Interviewer: Our binder covers a mostly helical surface on a bacterial STAS domain-containing protein, where leucines lie among polar and charged side chains.

The target is: MGLFNKKNKDTTSSSDGNSYLKISMTKDGSEYTFLLEGRLDTITSPDLESKINEVVGGATKLTMDLAKLEYISSAGLRVLLGALQDMEDKGEMVVCNLTEPVHVVFELTGFGRLFNIE

The starting 66-residue minibinder is: SKIIKELIKVLDKIIEVDEEDLEKMYELVKEYIKIMNKVPPVNLLEVMKIFPGNGEKAVKYVLENQ

Predicted structure:
Amino acid sequence: MGLFNKKNKDTTSSSDGNSYLKISMTKDGSEYTFLLEGRLDTITSPDLESKINEVVGGATKLTMDLAKLEYISSAGLRVLLGALQDMEDKGEMVVCNLTEPVHVVFELTGFGRLFNIE
Amino acid sequence: SKIIKELIKVLDKIIEVDEEDLEKMYELVKEYIKIMNKVPPVNLLEVMKIFPGNGEKAVKYVLENQ
């Protein structure tokens, strides 16, 4: 009976040649910093959301370091909003080191008005 | 907050819409802008962030001079 043998099929492998995301997480007590490299789009945003969800329940501070992030889509913005909502009334969320293209997106959408940007 | 929840809902719709359905996308973007116009008045820190090329410097200046 193979019903309980769940192989994690990578049918969503990084077949989109331009889409990638490297997530580096550091922890200091209950304070977490995520360094994002590459693109935060429909393909890669679930990876970030999953990693945030692993720690957000115990986090008192969540920092998104965007120094190496070159692109963000509506799906990426959605994940950041979800994290902001999850940190509401329990801790602090910071977004920092916006690259030029991501900064333009935050300015054009008004998204920068929602976050503590350092 | 209520505004963040509204933004999440409209972004979810934008993510799901067919990218070639320009009429639907136009209506959703109008809804997004309407919700964003409810965001509380920009404080000094937020205004300083629109300074060309110096958003991080502006944030630092405000924090150091509170």

How do they meet?

Designer: Mainly through the binder's first two helices. Every structure and binding outcome here is computed, with no measured affinity behind it.

Interviewer: Binder Ile15, in helix 1, rests against target Ser74, Ala75 and Arg78. If I drop Ile15→Val, do I miss a better binder?

Designer: No, drop it; predicted binding declines. No reliable pose emerges, so any cost from the shorter side chain is conjecture.

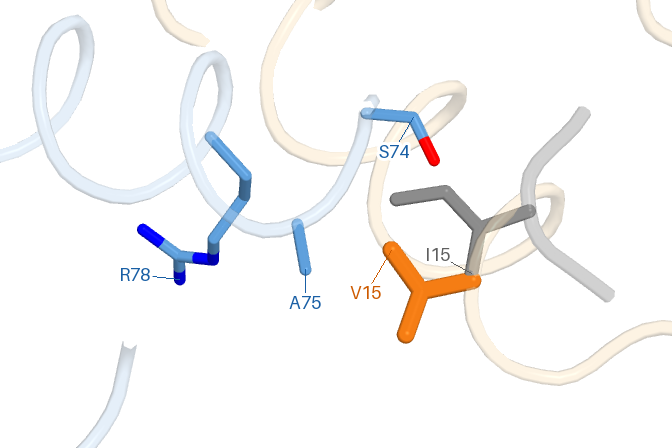
Ile15→Val beside target Ser74, Ala75 and Arg78, with the old side chain gray, the new orange and target residues blue. These views use one predicted model apiece and draw its polar contacts as dashes; the discussion ignores those that don't recur across predictions.

Interviewer: Binder Leu11 touches target Leu77 and Arg78, and Asp12 forms a salt bridge with that arginine, which Ile15 also meets. Should Leu11→Tyr/Asp12→Leu/Ile15→Glu bind worse than the working design?

Designer: Yes, it is predicted to, and its placement is uncertain. Removing a charge pair while making two hydrophobic contacts more polar could explain it, but no swap is isolated.

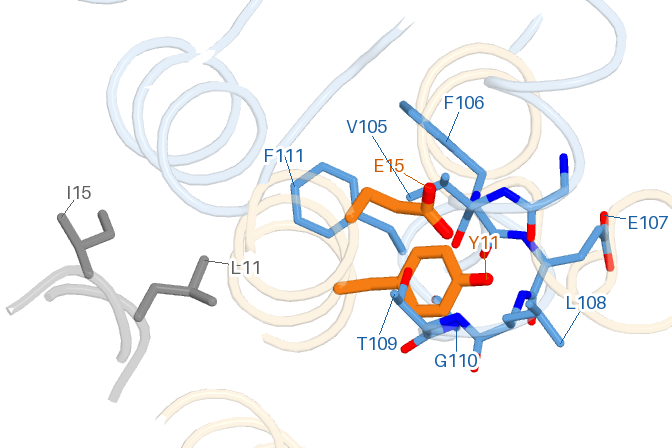
Leu11→Tyr/Ile15→Glu overlaid on the earlier pose, with target Val104 through Phe111.

Interviewer: Binder Leu7 contacts target Leu81 and Leu114, Ile8 contacts target Leu81 and Gln85, and Val39 meets target Leu114. How does Leu7→Met/Ile8→Trp/Val39→His alter recognition?

Designer: Modelled recognition worsens, with no dependable pose. Tryptophan's bulk or histidine's polarity may suit those leucines poorly.

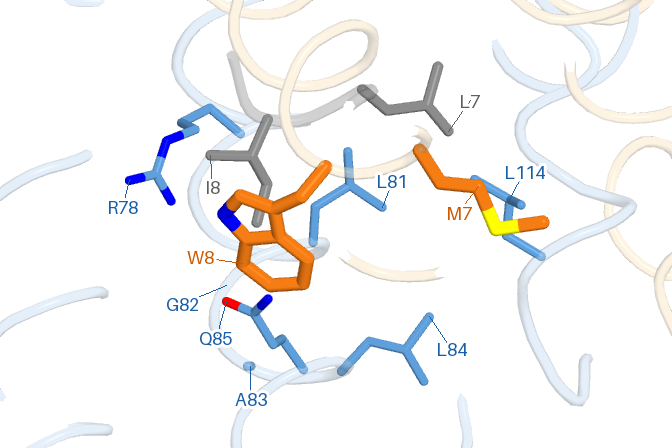
Leu7→Met/Ile8→Trp overlaid on the earlier pose, with target residues including Leu81, Gln85 and Leu114.

Interviewer: Binder Tyr32, in helix 2, lies against target Thr109 and hydrogen-bonds to its backbone. Sort Tyr32→Leu: stronger, weaker or no change.

Designer: Weaker, by prediction. The candidate can't be placed confidently. Leucine lacks both the ring and the hydroxyl, and either loss might matter.

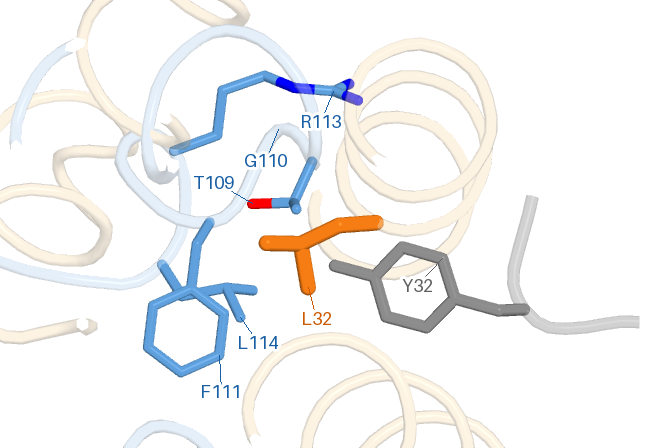
Tyr32→Leu overlaid on the earlier pose, with target residues including Thr109, Gly110 and Phe111.

Interviewer: Ile8→Val/Leu11→Tyr/Lys49→Glu changes binder contacts around target Leu81 and Arg78, plus a helix 3 lysine with no lasting contact. Does complementarity improve?

Designer: No, computed binding worsens, and the pose is unresolved. Both candidates with Tyr11 fare worse, which hints at crowding, though each carries other swaps.

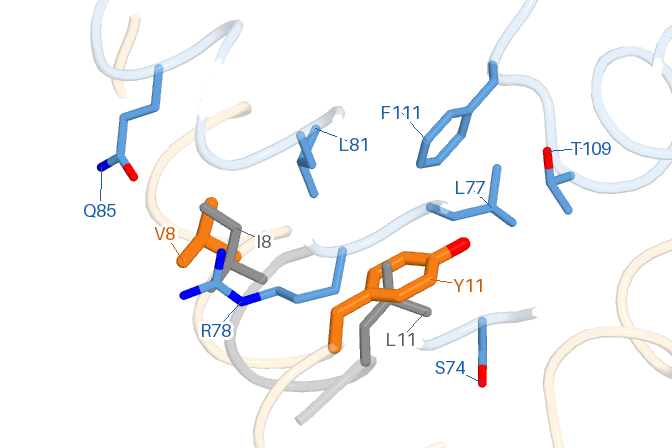
Ile8→Val/Leu11→Tyr with target residues including Leu77, Arg78 and Leu81.

Interviewer: Binder Ile50, in helix 3, has no consistent target contact here. Claim: Ile50→Arg binds better. Agree or disagree?

Designer: Disagree; it's predicted to be about equal. Arginine finds no steady partner either, which may be why, although binder Met36 gains a backbone hydrogen bond with target Arg113. The starting sequence remains the working design.

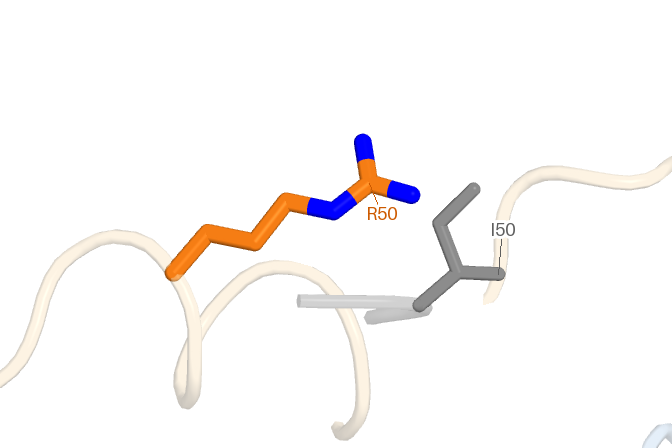
Ile50→Arg, with the old binder overlaid on the new pose and no target residue near enough to draw.

Interviewer: Binder Pro40, in the loop after helix 2, also lacks a steady contact. Would dropping Pro40→Ala mean missing a better binder?

Designer: Yes, keep it; predicted binding is far better, and this becomes the working design. Ala40 settles against target Arg113. Binder Leu11, Tyr32 and Met36 all gain contact with target Phe111, while Leu11 leaves target Leu77. Proline constrains the backbone, so removing it plausibly lets both helices seat around that phenylalanine.

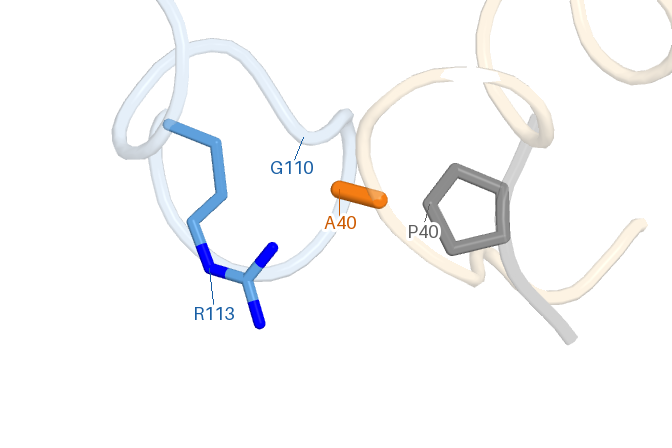
Pro40→Ala with target Gly110 and Arg113, the old binder overlaid on the new pose.

Interviewer: Binder Ile8 now touches target Arg78, Leu81 and Gln85. Should Ile8→Leu bind worse?

Designer: No, about the same in the model, so it isn't adopted. Leu8 also reaches target Gly82, and binder Leu7 gains target Leu81, but binder Ile4 and Asp12 lose packing against target Glu88 and Arg78, respectively. The changes may cancel.

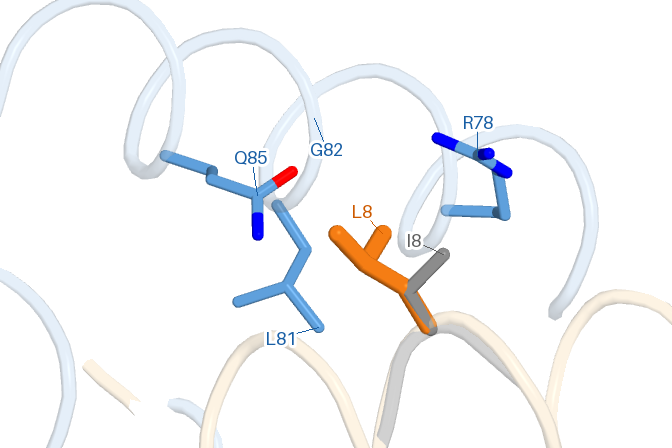
Ile8→Leu with target Arg78, Leu81, Gly82 and Gln85.

Interviewer: Ile8 has those same contacts, Ile15 meets target Ser74, Ala75 and Arg78, and Lys49 has no regular partner. How does Ile8→Leu/Ile15→Val/Lys49→Met alter recognition?

Designer: Predicted recognition improves, and all three join the working design. Leu8 adds target Gly82, Val15 gives up target Arg78, and Met49 makes no stable contact. These contacts don't explain the gain. Leu8 alone is neutral and Val15 alone hurts the starting design, so context or Met49 may matter.

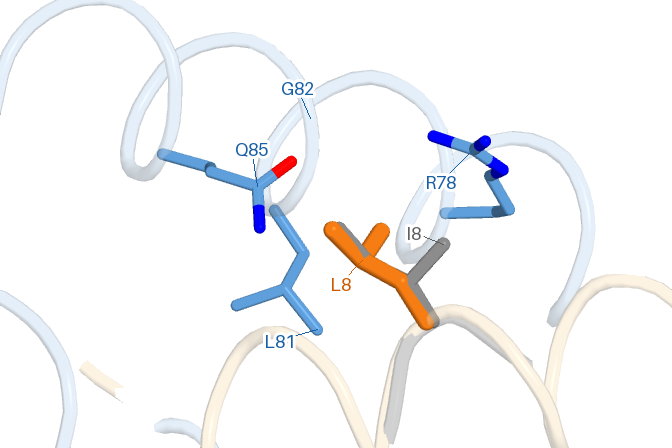
Ile8→Leu in the triple swap, with target Arg78, Leu81, Gly82 and Gln85.

Interviewer: In this working design, binder Ile50 lies against target Val105, Leu108 and Thr109. Which bin for Ile50→Val: stronger, weaker or no change?

Designer: No change is predicted, so isoleucine stays. Valine keeps all three contacts, suggesting the extra carbon is dispensable.

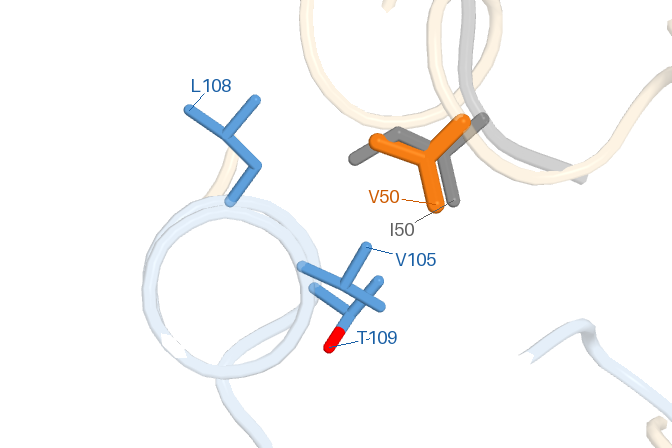
Ile50→Val with target Val105, Leu108 and Thr109.

Interviewer: Binder Glu46, in helix 3, touches target Leu108, while Tyr26 in helix 2 and Asn54 in a loop have no steady partners. Does Tyr26→Phe/Glu46→Leu/Asn54→Arg improve complementarity?

Designer: No, modelled binding worsens, so it's set aside. Leu46 still meets target Leu108 and the other two remain unengaged, leaving the decline unexplained.

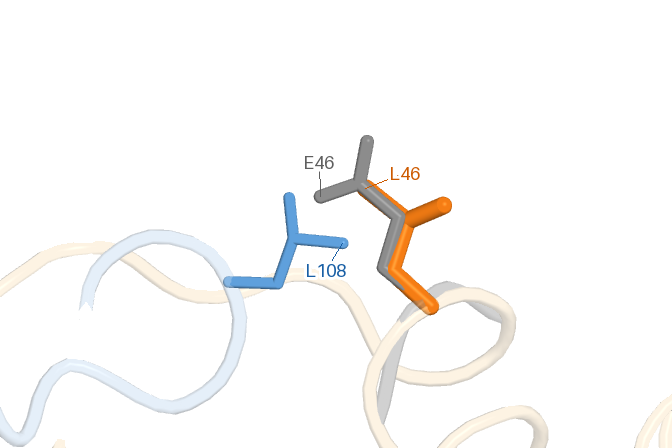
Glu46→Leu with target Leu108.

Interviewer: Binder Lys57, in helix 4, makes no persistent contact. Claim: Lys57→Glu beats the working design. Agree?

Designer: Disagree; expected binding is about equal, and lysine stays. Glutamate doesn't engage the target either, probably why reversing the charge matters little.

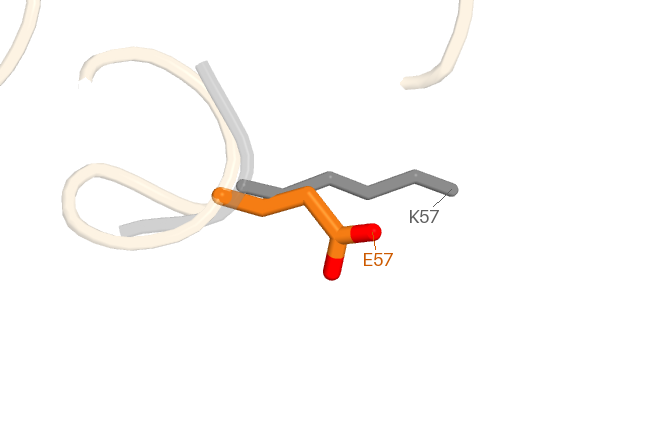
Lys57→Glu, with no target residue close enough to draw.

Interviewer: Binder Leu8 contacts target Arg78, Leu81, Gly82 and Gln85. Tyr32 bonds to target Thr109's backbone and touches Phe111, and Val39 grazes target Arg113 and Leu114. Would dropping Leu8→Phe/Tyr32→Phe/Val39→Glu cost me a better binder?

Designer: No, it's predicted to bind about the same. Phe8 loses target Gln85, and Phe32 loses the hydrogen bond but keeps target Phe111. Glu39 makes a backbone hydrogen bond with target Arg113 and leans on Leu114, while binder Leu11 regains target Leu77. Given the earlier leucine result, the ring at 32 may matter more than the hydroxyl, though the other swaps could be compensating.

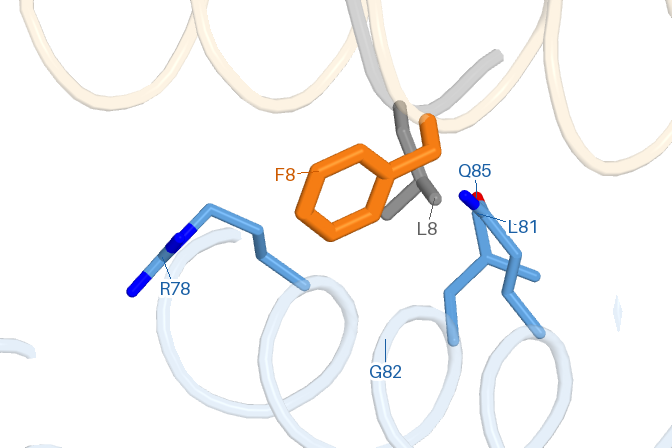
Leu8→Phe with target Arg78, Leu81, Gly82 and Gln85.

Interviewer: In helix 1, binder Ile4 covers target Leu81, Leu84 and Gln85, Lys5 brushes that glutamine, and Asp12 pairs with target Arg78. Should Ile4→Asn/Lys5→Tyr/Asp12→Glu bind worse?

Designer: No, computed binding is about level, and the working design stands. Asn4 keeps only target Leu81, Tyr5 still just brushes the glutamine, and Glu12 touches the arginine without a salt bridge. Binder Ser1 gains a backbone hydrogen bond with target Gln85 and Leu11 reaches target Leu77, while Leu8 loses target Arg78 and Met36 loses target Phe111. Gains may offset losses, but the salt bridge seems replaceable.

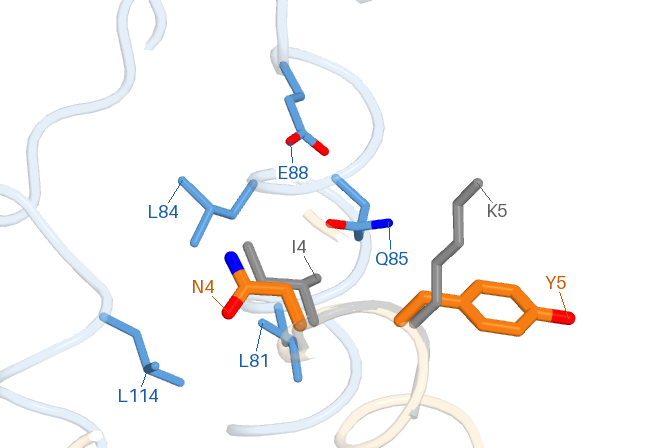
Ile4→Asn/Lys5→Tyr with target residues including Leu81, Leu84 and Gln85.

Interviewer: Back to binder Ile50, against target Val105, Leu108 and Thr109. How does Ile50→Leu alter recognition?

Designer: Predicted recognition is essentially unchanged, so it isn't carried forward. Leu50 loses target Thr109 and binder Val15 loses target Ser74. Covering the two hydrophobic neighbours may be enough at position 50.

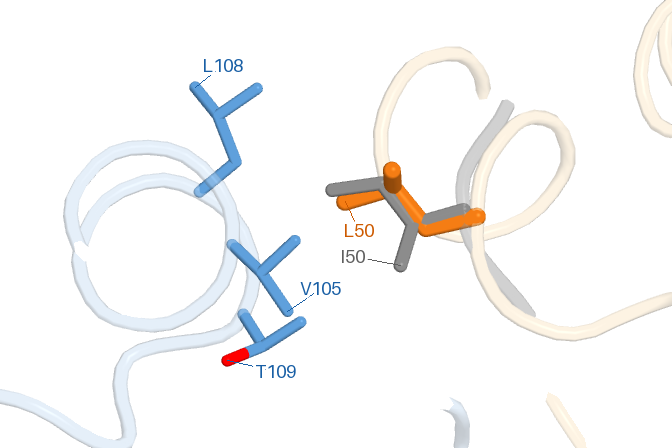
Ile50→Leu with target Val105, Leu108 and Thr109.

Interviewer: Binder Ile4 sits on target Leu81, Leu84 and Gln85. Is Ile4→Val stronger, weaker or no change?

Designer: No change, by prediction. Val4 loses target Leu84, as Asn4 does, suggesting that contact contributes little.

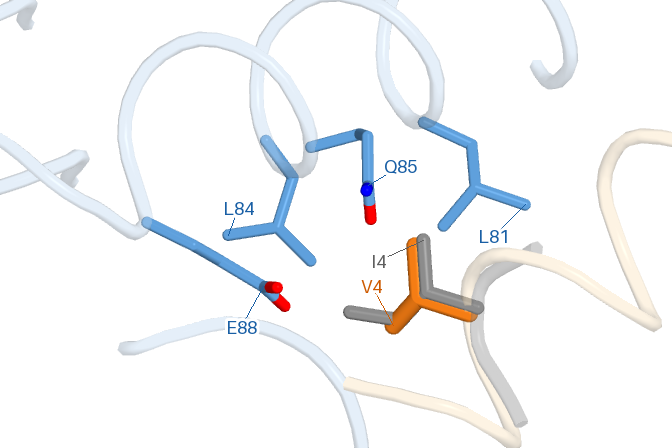
Ile4→Val with target Leu81, Leu84, Gln85 and Glu88.

Interviewer: Which design is best overall?

Designer: The one carrying Ile8→Leu/Ile15→Val/Pro40→Ala/Lys49→Met. It has a confidently modelled interface and is predicted to bind far better than the start.

Its sequence is: SKIIKELLKVLDKIVEVDEEDLEKMYELVKEYIKIMNKVAPVNLLEVMMIFPGNGEKAVKYVLENQ

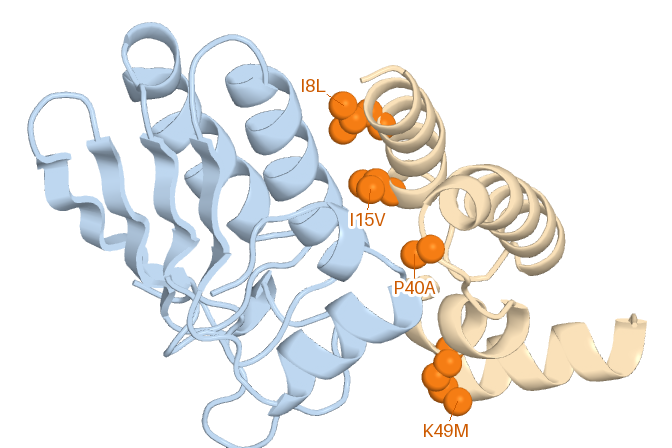
The whole final complex, target pale blue and binder pale orange, with side chains that differ from the start as orange spheres.

Interviewer: What does this target want from a binder?

Designer: The predictions favor a hydrophobic face on helix 1, with binder Leu8 over target Leu81 and Gly82, and Val15 by target Ser74 and Ala75. They favor binder Leu11, Met36 and an aromatic residue at 32 gathered around target Phe111. Most clearly, they favor alanine over proline at binder position 40, beside target Arg113.

On helix 3, isoleucine, valine or leucine at 50 can cover target Val105 and Leu108, while binder Phe51, never varied, meets target Ser74, Leu77 and Thr109. Binder position 4 tolerates change, and so, apparently, does Asp12's salt bridge to target Arg78.

They disfavor leucine at 32, valine alone at 15, and the combinations containing tyrosine at 11 or tryptophan at 8, though all those results come from the starting design. They also disfavor Tyr26→Phe/Glu46→Leu/Asn54→Arg, a reminder that keeping the same contacts doesn't guarantee the same predicted binding.